Substitutions in a minibinder against a Brevibacillus sporulation protein

The starting design was a 91-residue minibinder, modelled with its first helix resting against a sporulation protein from Brevibacillus and its first strand paired with one of the target's strands. Every structure here, like every gain or loss in binding, was computed rather than measured.

Target sequence: MTERDGQAAEGEQELLRLYILFGLLFRAAMADWGRVRQVPLKLSYHWFFEELSRWAERQHHRLRRHLRQRGCVLLSARRERGVYVVQYRQRGYVREAVYSIEVLRAECQELARLWIMRQQAPRQDPGAMVPERHARRIGREEGEKAT

Starting binder sequence: GLTRVQTADIHAASLEVFQRWYGIAPWHVARTIGNKIYYWAYFGPKKPADNFTLPYVVEVEGDRIIVILKEPRPELERELEEAILEALRAR

Co-folded model of the target and the binder:
Amino acid sequence: MTERDGQAAEGEQELLRLYILFGLLFRAAMADWGRVRQVPLKLSYHWFFEELSRWAERQHHRLRRHLRQRGCVLLSARRERGVYVVQYRQRGYVREAVYSIEVLRAECQELARLWIMRQQAPRQDPGAMVPERHARRIGREEGEKAT
Amino acid sequence: GLTRVQTADIHAASLEVFQRWYGIAPWHVARTIGNKIYYWAYFGPKKPADNFTLPYVVEVEGDRIIVILKEPRPELERELEEAILEALRAR
Repeated sequence: MTERDGQAAEGEQELLRLYILFGLLFRAAMADWGRVRQVPLKLSYHWFFEELSRWAERQHHRLRRHLRQRGCVLLSARRERGVYVVQYRQRGYVREAVYSIEVLRAECQELARLWIMRQQAPRQDPGAMVPERHARRIGREEGEKAT
Repeated sequence: GLTRVQTADIHAASLEVFQRWYGIAPWHVARTIGNKIYYWAYFGPKKPADNFTLPYVVEVEGDRIIVILKEPRPELERELEEAILEALRAR
């Protein structure tokens, strides 16, 4: 694989990764809201989960359209042995994308953090919220119950 | 060919080795054909200048595991072969 082929493949794989992350973030936000509603709290947090999940869902659908335009369609996803395996079709070929669940959880947390920061900043292009790549994660197990 | 369970064990073992070697688990693109898995390991998220892709193949023939990186690195190949063999035998 040439360096140029690697860069092109990285761009497509970044779209797929973000698509997966926003899907997981949406489901995690909904699942967490389900749990939080069962606890007698003095304040209502439905606005937070509603706004976060709506944002994540919008990004998820936007990325799905971009992936479809590139001939990429998700077929299935499963969790097994600490990995998340996504089967997808790309221009006629069936492939698997494999992620560490621990890394996905950390990246979902980072997306939520970046979304919160945007709520405090002046309005920007919607695309400016796409997170930069990072090498570390913040561990949580919230995503595992979102299925 | 390789079963779904075998493939999952190989995926997990490979990620564990890369976590040790690079300090971060990559995400993989995998294509399984018969007894071979063709991998592209993408080491992101990092700063763009630090991102890289590591293509490699894992072949399973009974108790023999063969790992071939596109750019040969014998110590890493050996560690991957050993980790994958151990993961498959733990079944």

On the binder's helix, R4, A8 and H11 lay against target R78, E80 and V98, respectively, and D9 formed a salt bridge with target R81. The backbones of binder H28 and A30 hydrogen-bonded to those of target V98 and E96, while binder W27, V29 and Y42 gathered around Q13 on a target helix. This design was the first incumbent, the best so far, on which a round's substitutions were made.

Round 1 made A25L/P45S/N51D, all in binder loops. A25 had grazed target S100 and V103, P45 had rested on target E107, and N51 had no steady partner. A note on this set: predicted binding went down. The variant could not be placed reliably on the target, which left the cause unknown.

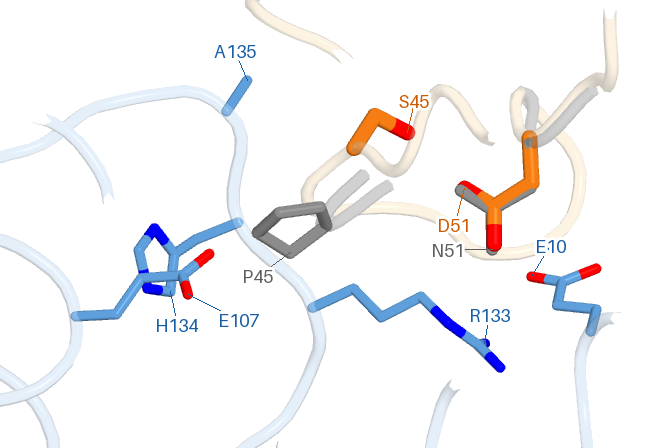
P45S and N51D laid onto the incumbent's pose near target E10, E107 and R133, with old side chains gray, new ones orange and target residues blue. In every panel, a dashed line is a polar contact in that particular model; the description keeps to bonds found in a majority of the models.

Round 2 tried H11M/P26W. Binder H11 had leaned on target V98, while P26, in a loop, had made no lasting contact. On the matter of H11M/P26W, modelled binding suffered. No dependable arrangement emerged to distinguish an altered helix contact from the loss of a loop-stiffening proline.

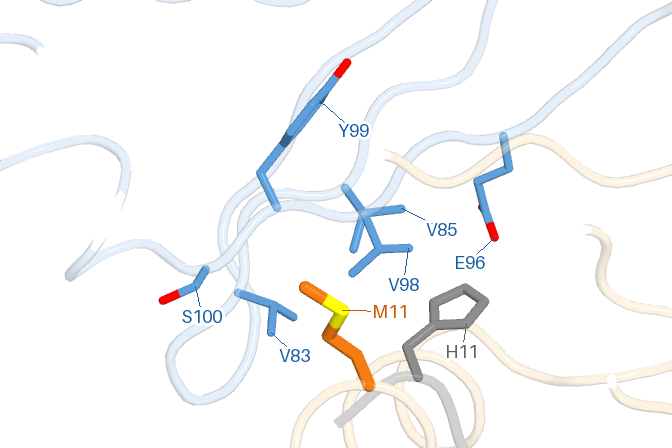
H11M among target V83, V85, E96 and V98.

Round 3 combined L15F/A30V/K70A. Binder L15, on the first helix, had brushed target V83 and V98 through S100; A30 had paired with target E96; and loop residue K70 had no regular partner. The variant was predicted to associate less readily than the incumbent. Its position was uncertain, so crowding by the larger side chains was only a possibility.

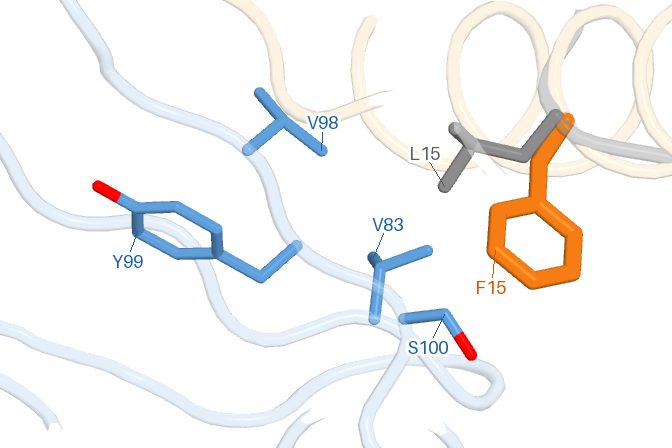
L15F overlaid on the incumbent's pose beside target V83, V98, Y99 and S100.

Round 4 introduced A25Q/K46E/R91L in the binder's loops. A25 had lightly touched target S100 and V103, R91 had just reached target R81, and K46 had no stable contact. The short version: binding was expected to be worse. With no trustworthy placement, the contacts offered no explanation.

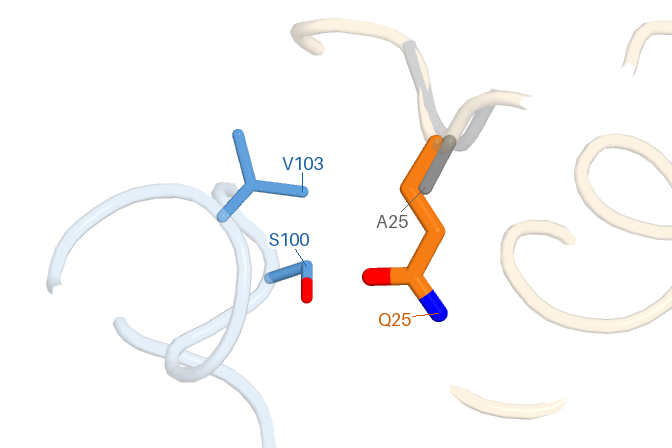
A25Q on the incumbent's pose, next to target S100 and V103.

Round 5 made W27I/H28E/N51D. On the binder's first strand, W27 had covered target Q13, R17 and Y99, and H28 had both paired with and leaned on target V98; N51 had been unengaged. A note on these three: computed binding fell. The complex was poorly defined, and no single substitution could be blamed.

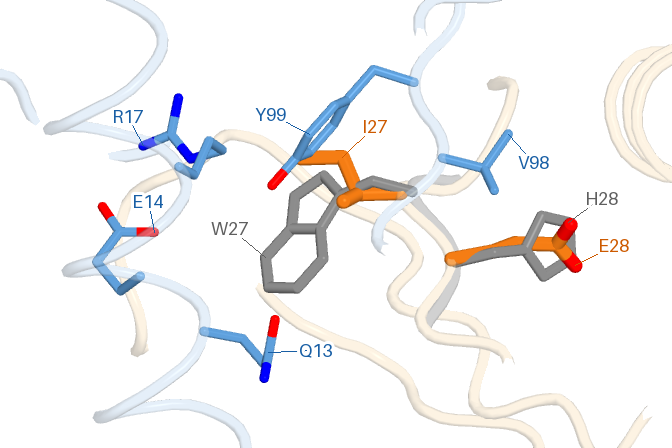
W27I and H28E overlaid near target Q13, R17, V98 and Y99.

Round 6 put W27T/H28F/A30R into that same strand, where W27 had met target Q13, R17 and Y99, and H28 and A30 had paired with target V98 and E96. As for this combination, predicted binding suffered. No clear binding geometry emerged; changing so much of the strand at once may have disturbed its pairing.

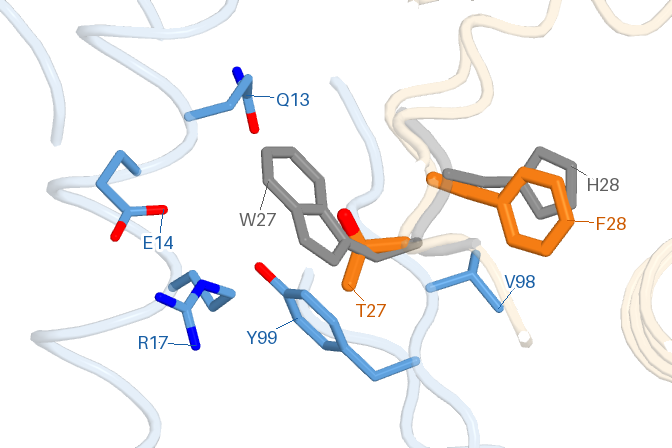
W27T and H28F on the incumbent's pose, with target Q13, R17, V98 and Y99.

Round 7 tested V5I/A30M/Y42R. Binder V5 had skimmed target E80, A30 had bonded to target E96, and Y42, on the second strand, had lain against target E10 and Q13. The target was expected to take up this variant less readily than the incumbent. Losing the aromatic ring might have mattered, but the placement was too doubtful to tell.

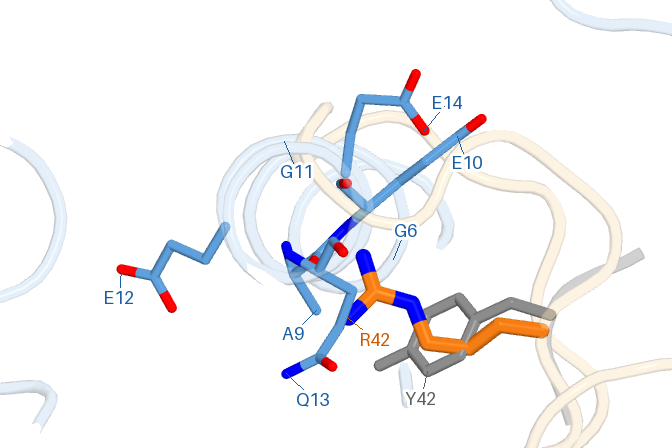
Y42R superimposed near target A9, E10 and Q13.

Round 8 tried A25I/A30Q/K70T. Binder A25 had sat at the edge of target S100 and V103, A30 had paired with target E96, and K70 had held no steady contact. In short, the prediction was for worse binding. There was no reliable structure to inspect, and the starting design remained the incumbent.

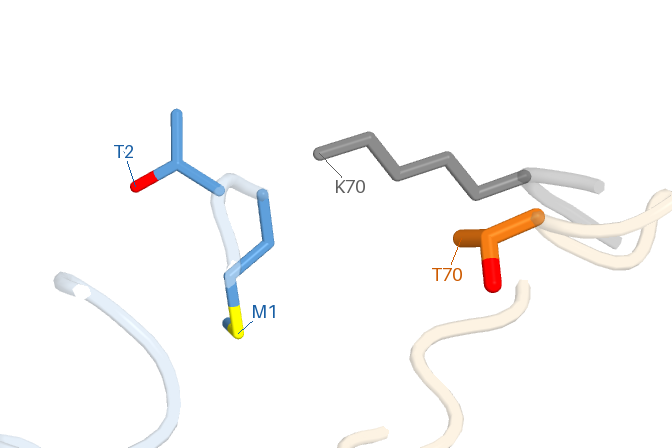
K70T on the incumbent's pose, with target M1 and T2.

Round 9 made A8I/W27T. Binder A8 had rested on target E80, and W27 had spanned target Q13, R17 and Y99. A note on A8I/W27T: predicted binding went up sharply, and the variant became the incumbent. The binder shifted, with I8 still against target E80 and T27 against target Y99. Isoleucine may have offered more packing surface while the smaller threonine let the strand resettle. W27T had also appeared in a losing set in round 6, so it did not guarantee a gain.

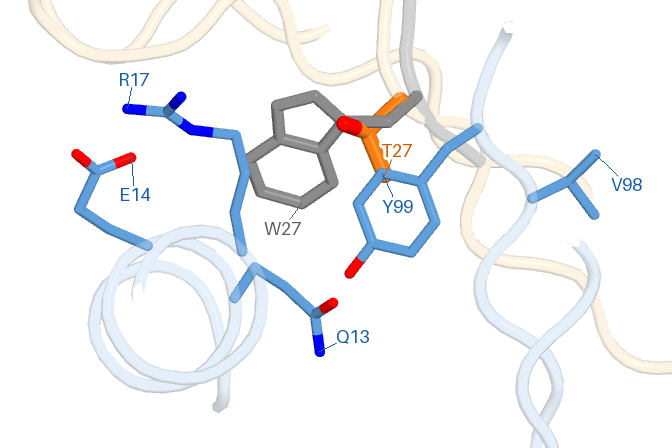
W27T with target Q13, R17 and Y99.

Round 10 combined D9H/R31E/N51H. In the new incumbent, D9 had formed a salt bridge with target R81, R31 on the first strand had sat near the like charge of target R95, and N51 had touched target E10. On the matter of this trio, modelled binding suffered badly. The variant had no convincing placement. Losing the salt bridge plausibly outweighed any relief of repulsion, though neither was tested alone.

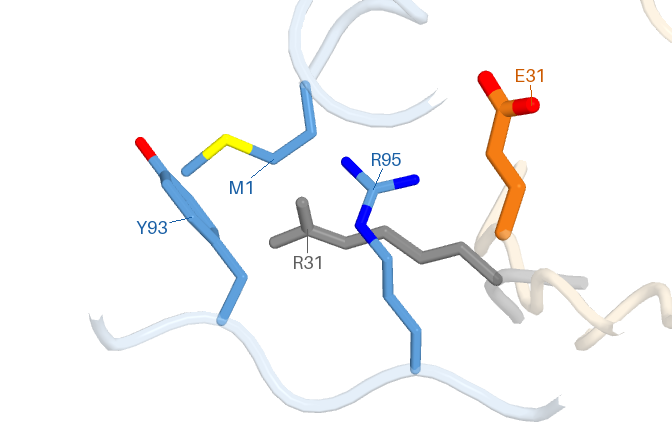
R31E laid onto the incumbent's pose near target Y93 and R95.

Round 11 introduced V5D/W40E/G44F. Binder V5 on the helix and G44 in a loop had lacked steady partners, and W40 on the second strand had only grazed target G6. This variant was predicted to associate far more readily than the incumbent, and replaced it. The binder moved again. D5 made a salt bridge and a backbone hydrogen bond with target R81, F44 nestled among target Q13, E14, R17 and R133, and E40 had no consistent contact.

Elsewhere, binder R4 gained a salt bridge to target E80, and I8 reached target R81 and V83, while H11 lost a hydrogen bond to target E96. An acid facing arginine and a ring lying across long polar side chains both seemed likely contributors, but their shares could not be separated.

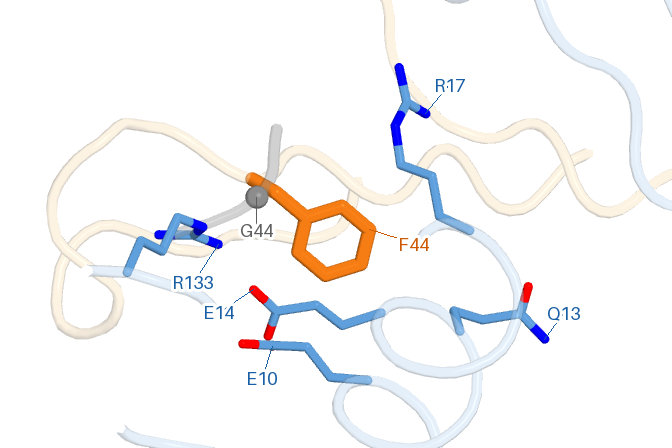
G44F among target E10, Q13, E14, R17 and R133.

Round 12 tested R4K/I8V/A30L. Binder R4 had bridged to target E80 near the like charge of target R78, I8 had contacted target E80, R81 and V83, and A30 had paired with target E96. The short version for this set: weaker computed binding. K4 kept the bridge, and L30 kept the backbone bond while adding contact with target E96 and V98. V8 no longer reached target V83, a hydrophobic loss that may have explained the decline.

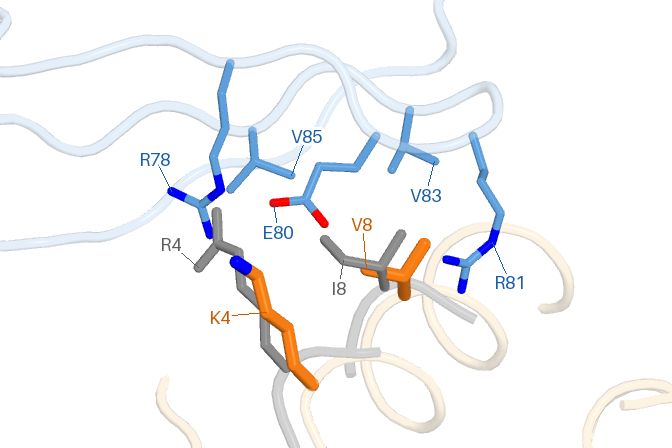
I8V and R4K beside target R78, E80, R81 and V83.

Round 13 made Y42F/P45V. Binder Y42 had lain on target E10 and Q13, and the backbone of P45 had hydrogen-bonded to target R133. A note on Y42F/P45V: predicted binding dropped. F42 kept its neighbours and added target A9, and F44 reached target E10. However, V45 lost hold of the target, and binder A25 lost a backbone bond to target R17. The missing hydrogen bonds probably counted for more than the added packing.

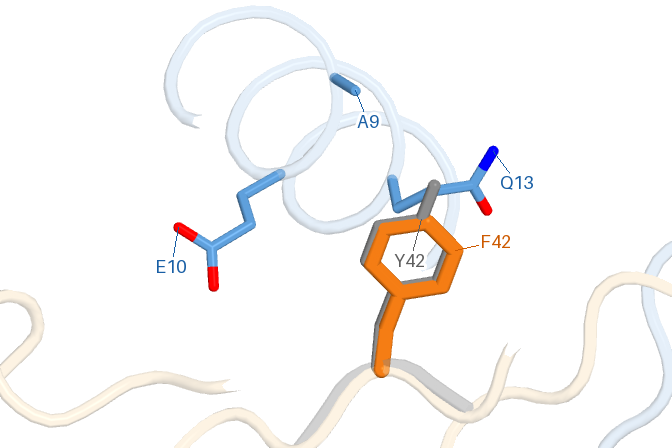
Y42F against target A9, E10 and Q13.

Round 14 tried H28L/P48K/N51S. Binder H28 had paired with and leaned on target V98, loop residue P48 had brushed target R133, and N51 had hydrogen-bonded to target E10 and R133. As for these substitutions, modelled binding improved, and all were carried forward. L28 kept only the backbone bond, K48 formed a salt bridge with target E14, and S51 still bonded to target R133. Binder T53 picked up a hydrogen bond to target E10, and Y42 reached target A9. The new charge pair was a plausible cause, though it was not isolated.

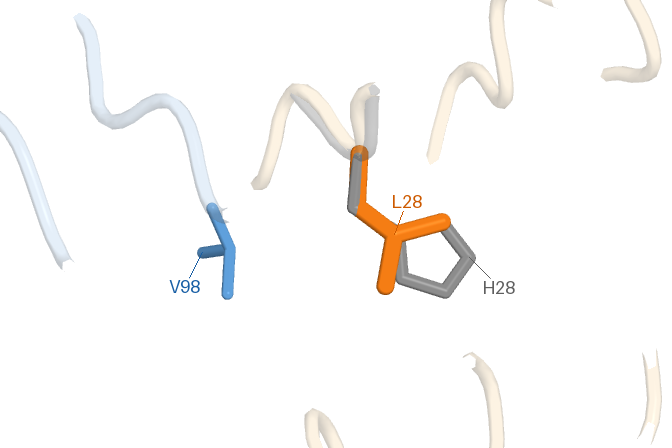
H28L beside target V98.

Round 15 combined D5L/A25V/L28R. Binder D5 had engaged target R81, A25 had touched target V103 and bonded through its backbone to target R17, and L28 had paired with target V98. The variant was expected to bind less readily than the incumbent. R28 added packing against target V98, but L5 had no steady partner and V25 kept only target V103. Binder T27 and F44 also lost their contacts with target R17, and H11 replaced I8 against target V83. Removing the salt bridge and loosening the hold on target R17 could each have contributed.

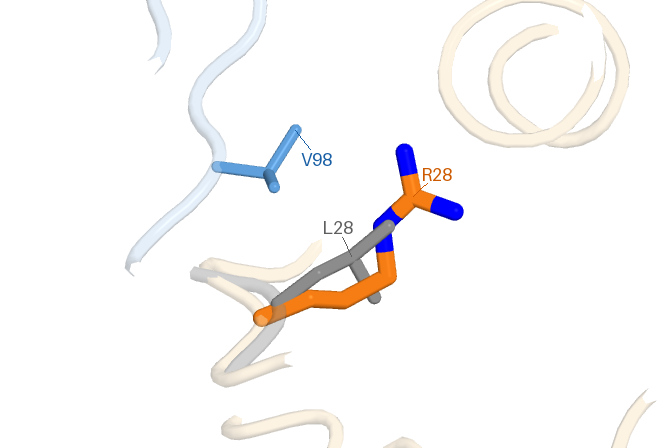
L28R beside target V98.

Round 16 introduced F44Q/K47A in one binder loop. F44 had lain across target E10, Q13, E14, R17 and R133, and K47 had only skimmed target R133. In brief, F44Q/K47A was predicted to bind worse. Q44 touched target E14 and hydrogen-bonded to target R17 and the backbone of target E10, while A47 made no lasting contact. Binder A25 came away from target V103, and T27 lost its bond to target R17. The new polar bonds apparently could not replace the ring's broad coverage.

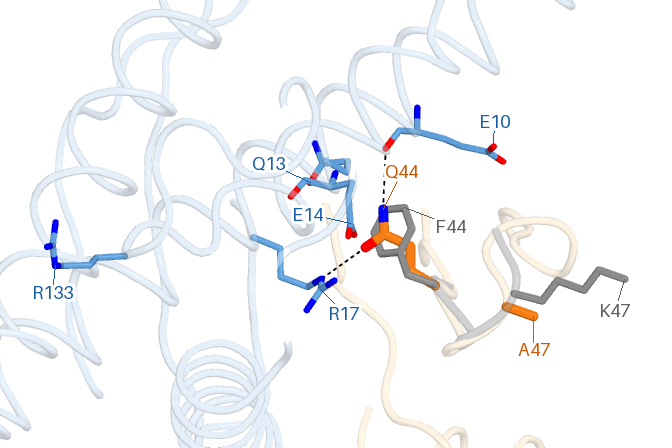
F44Q and K47A with target E10, Q13, E14, R17 and R133.

The best design overall was the round 14 variant, carrying V5D/A8I/W27T/H28L/W40E/G44F/P48K/N51S. It was predicted to bind far better than the start, and its interface was modelled with confidence.

Final binder sequence: GLTRDQTIDIHAASLEVFQRWYGIAPTLVARTIGNKIYYEAYFFPKKKADSFTLPYVVEVEGDRIIVILKEPRPELERELEEAILEALRAR

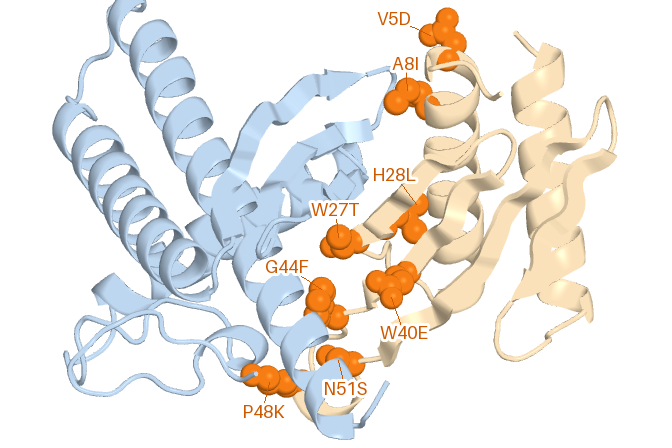
The whole final complex, with the target pale blue, the binder pale orange and side chains that differ from the start as orange spheres.

On the binder's first helix, the predictions favored complementary charges around a hydrophobic contact: acids at positions 5 and 9 for target R81, arginine at 4 for target E80 and E96, and a side chain at 8 long enough to reach target V83, as isoleucine was. Binder H11 and L15 covered target V98 through S100.

Along the first strand, they favored backbone pairing from binder positions 28 and 30 to target V98 and E96, with a small polar threonine at 27 meeting target R17 and Y99. Facing the target helix, they favored aromatic rings at binder positions 42 and 44, lysine at 48 for target E14, and hydrogen bonds from binder P45 and S51 to target R133 and from binder T53 to target E10. In the final model, binder E40 also formed a salt bridge with target R95.

The predictions disfavored variants that removed the helix's acids, shortened I8, gave up the ring at 44, replaced P45, or enlarged A25 or A30. Each of those substitutions came with others, so they marked patterns to avoid rather than individually established effects.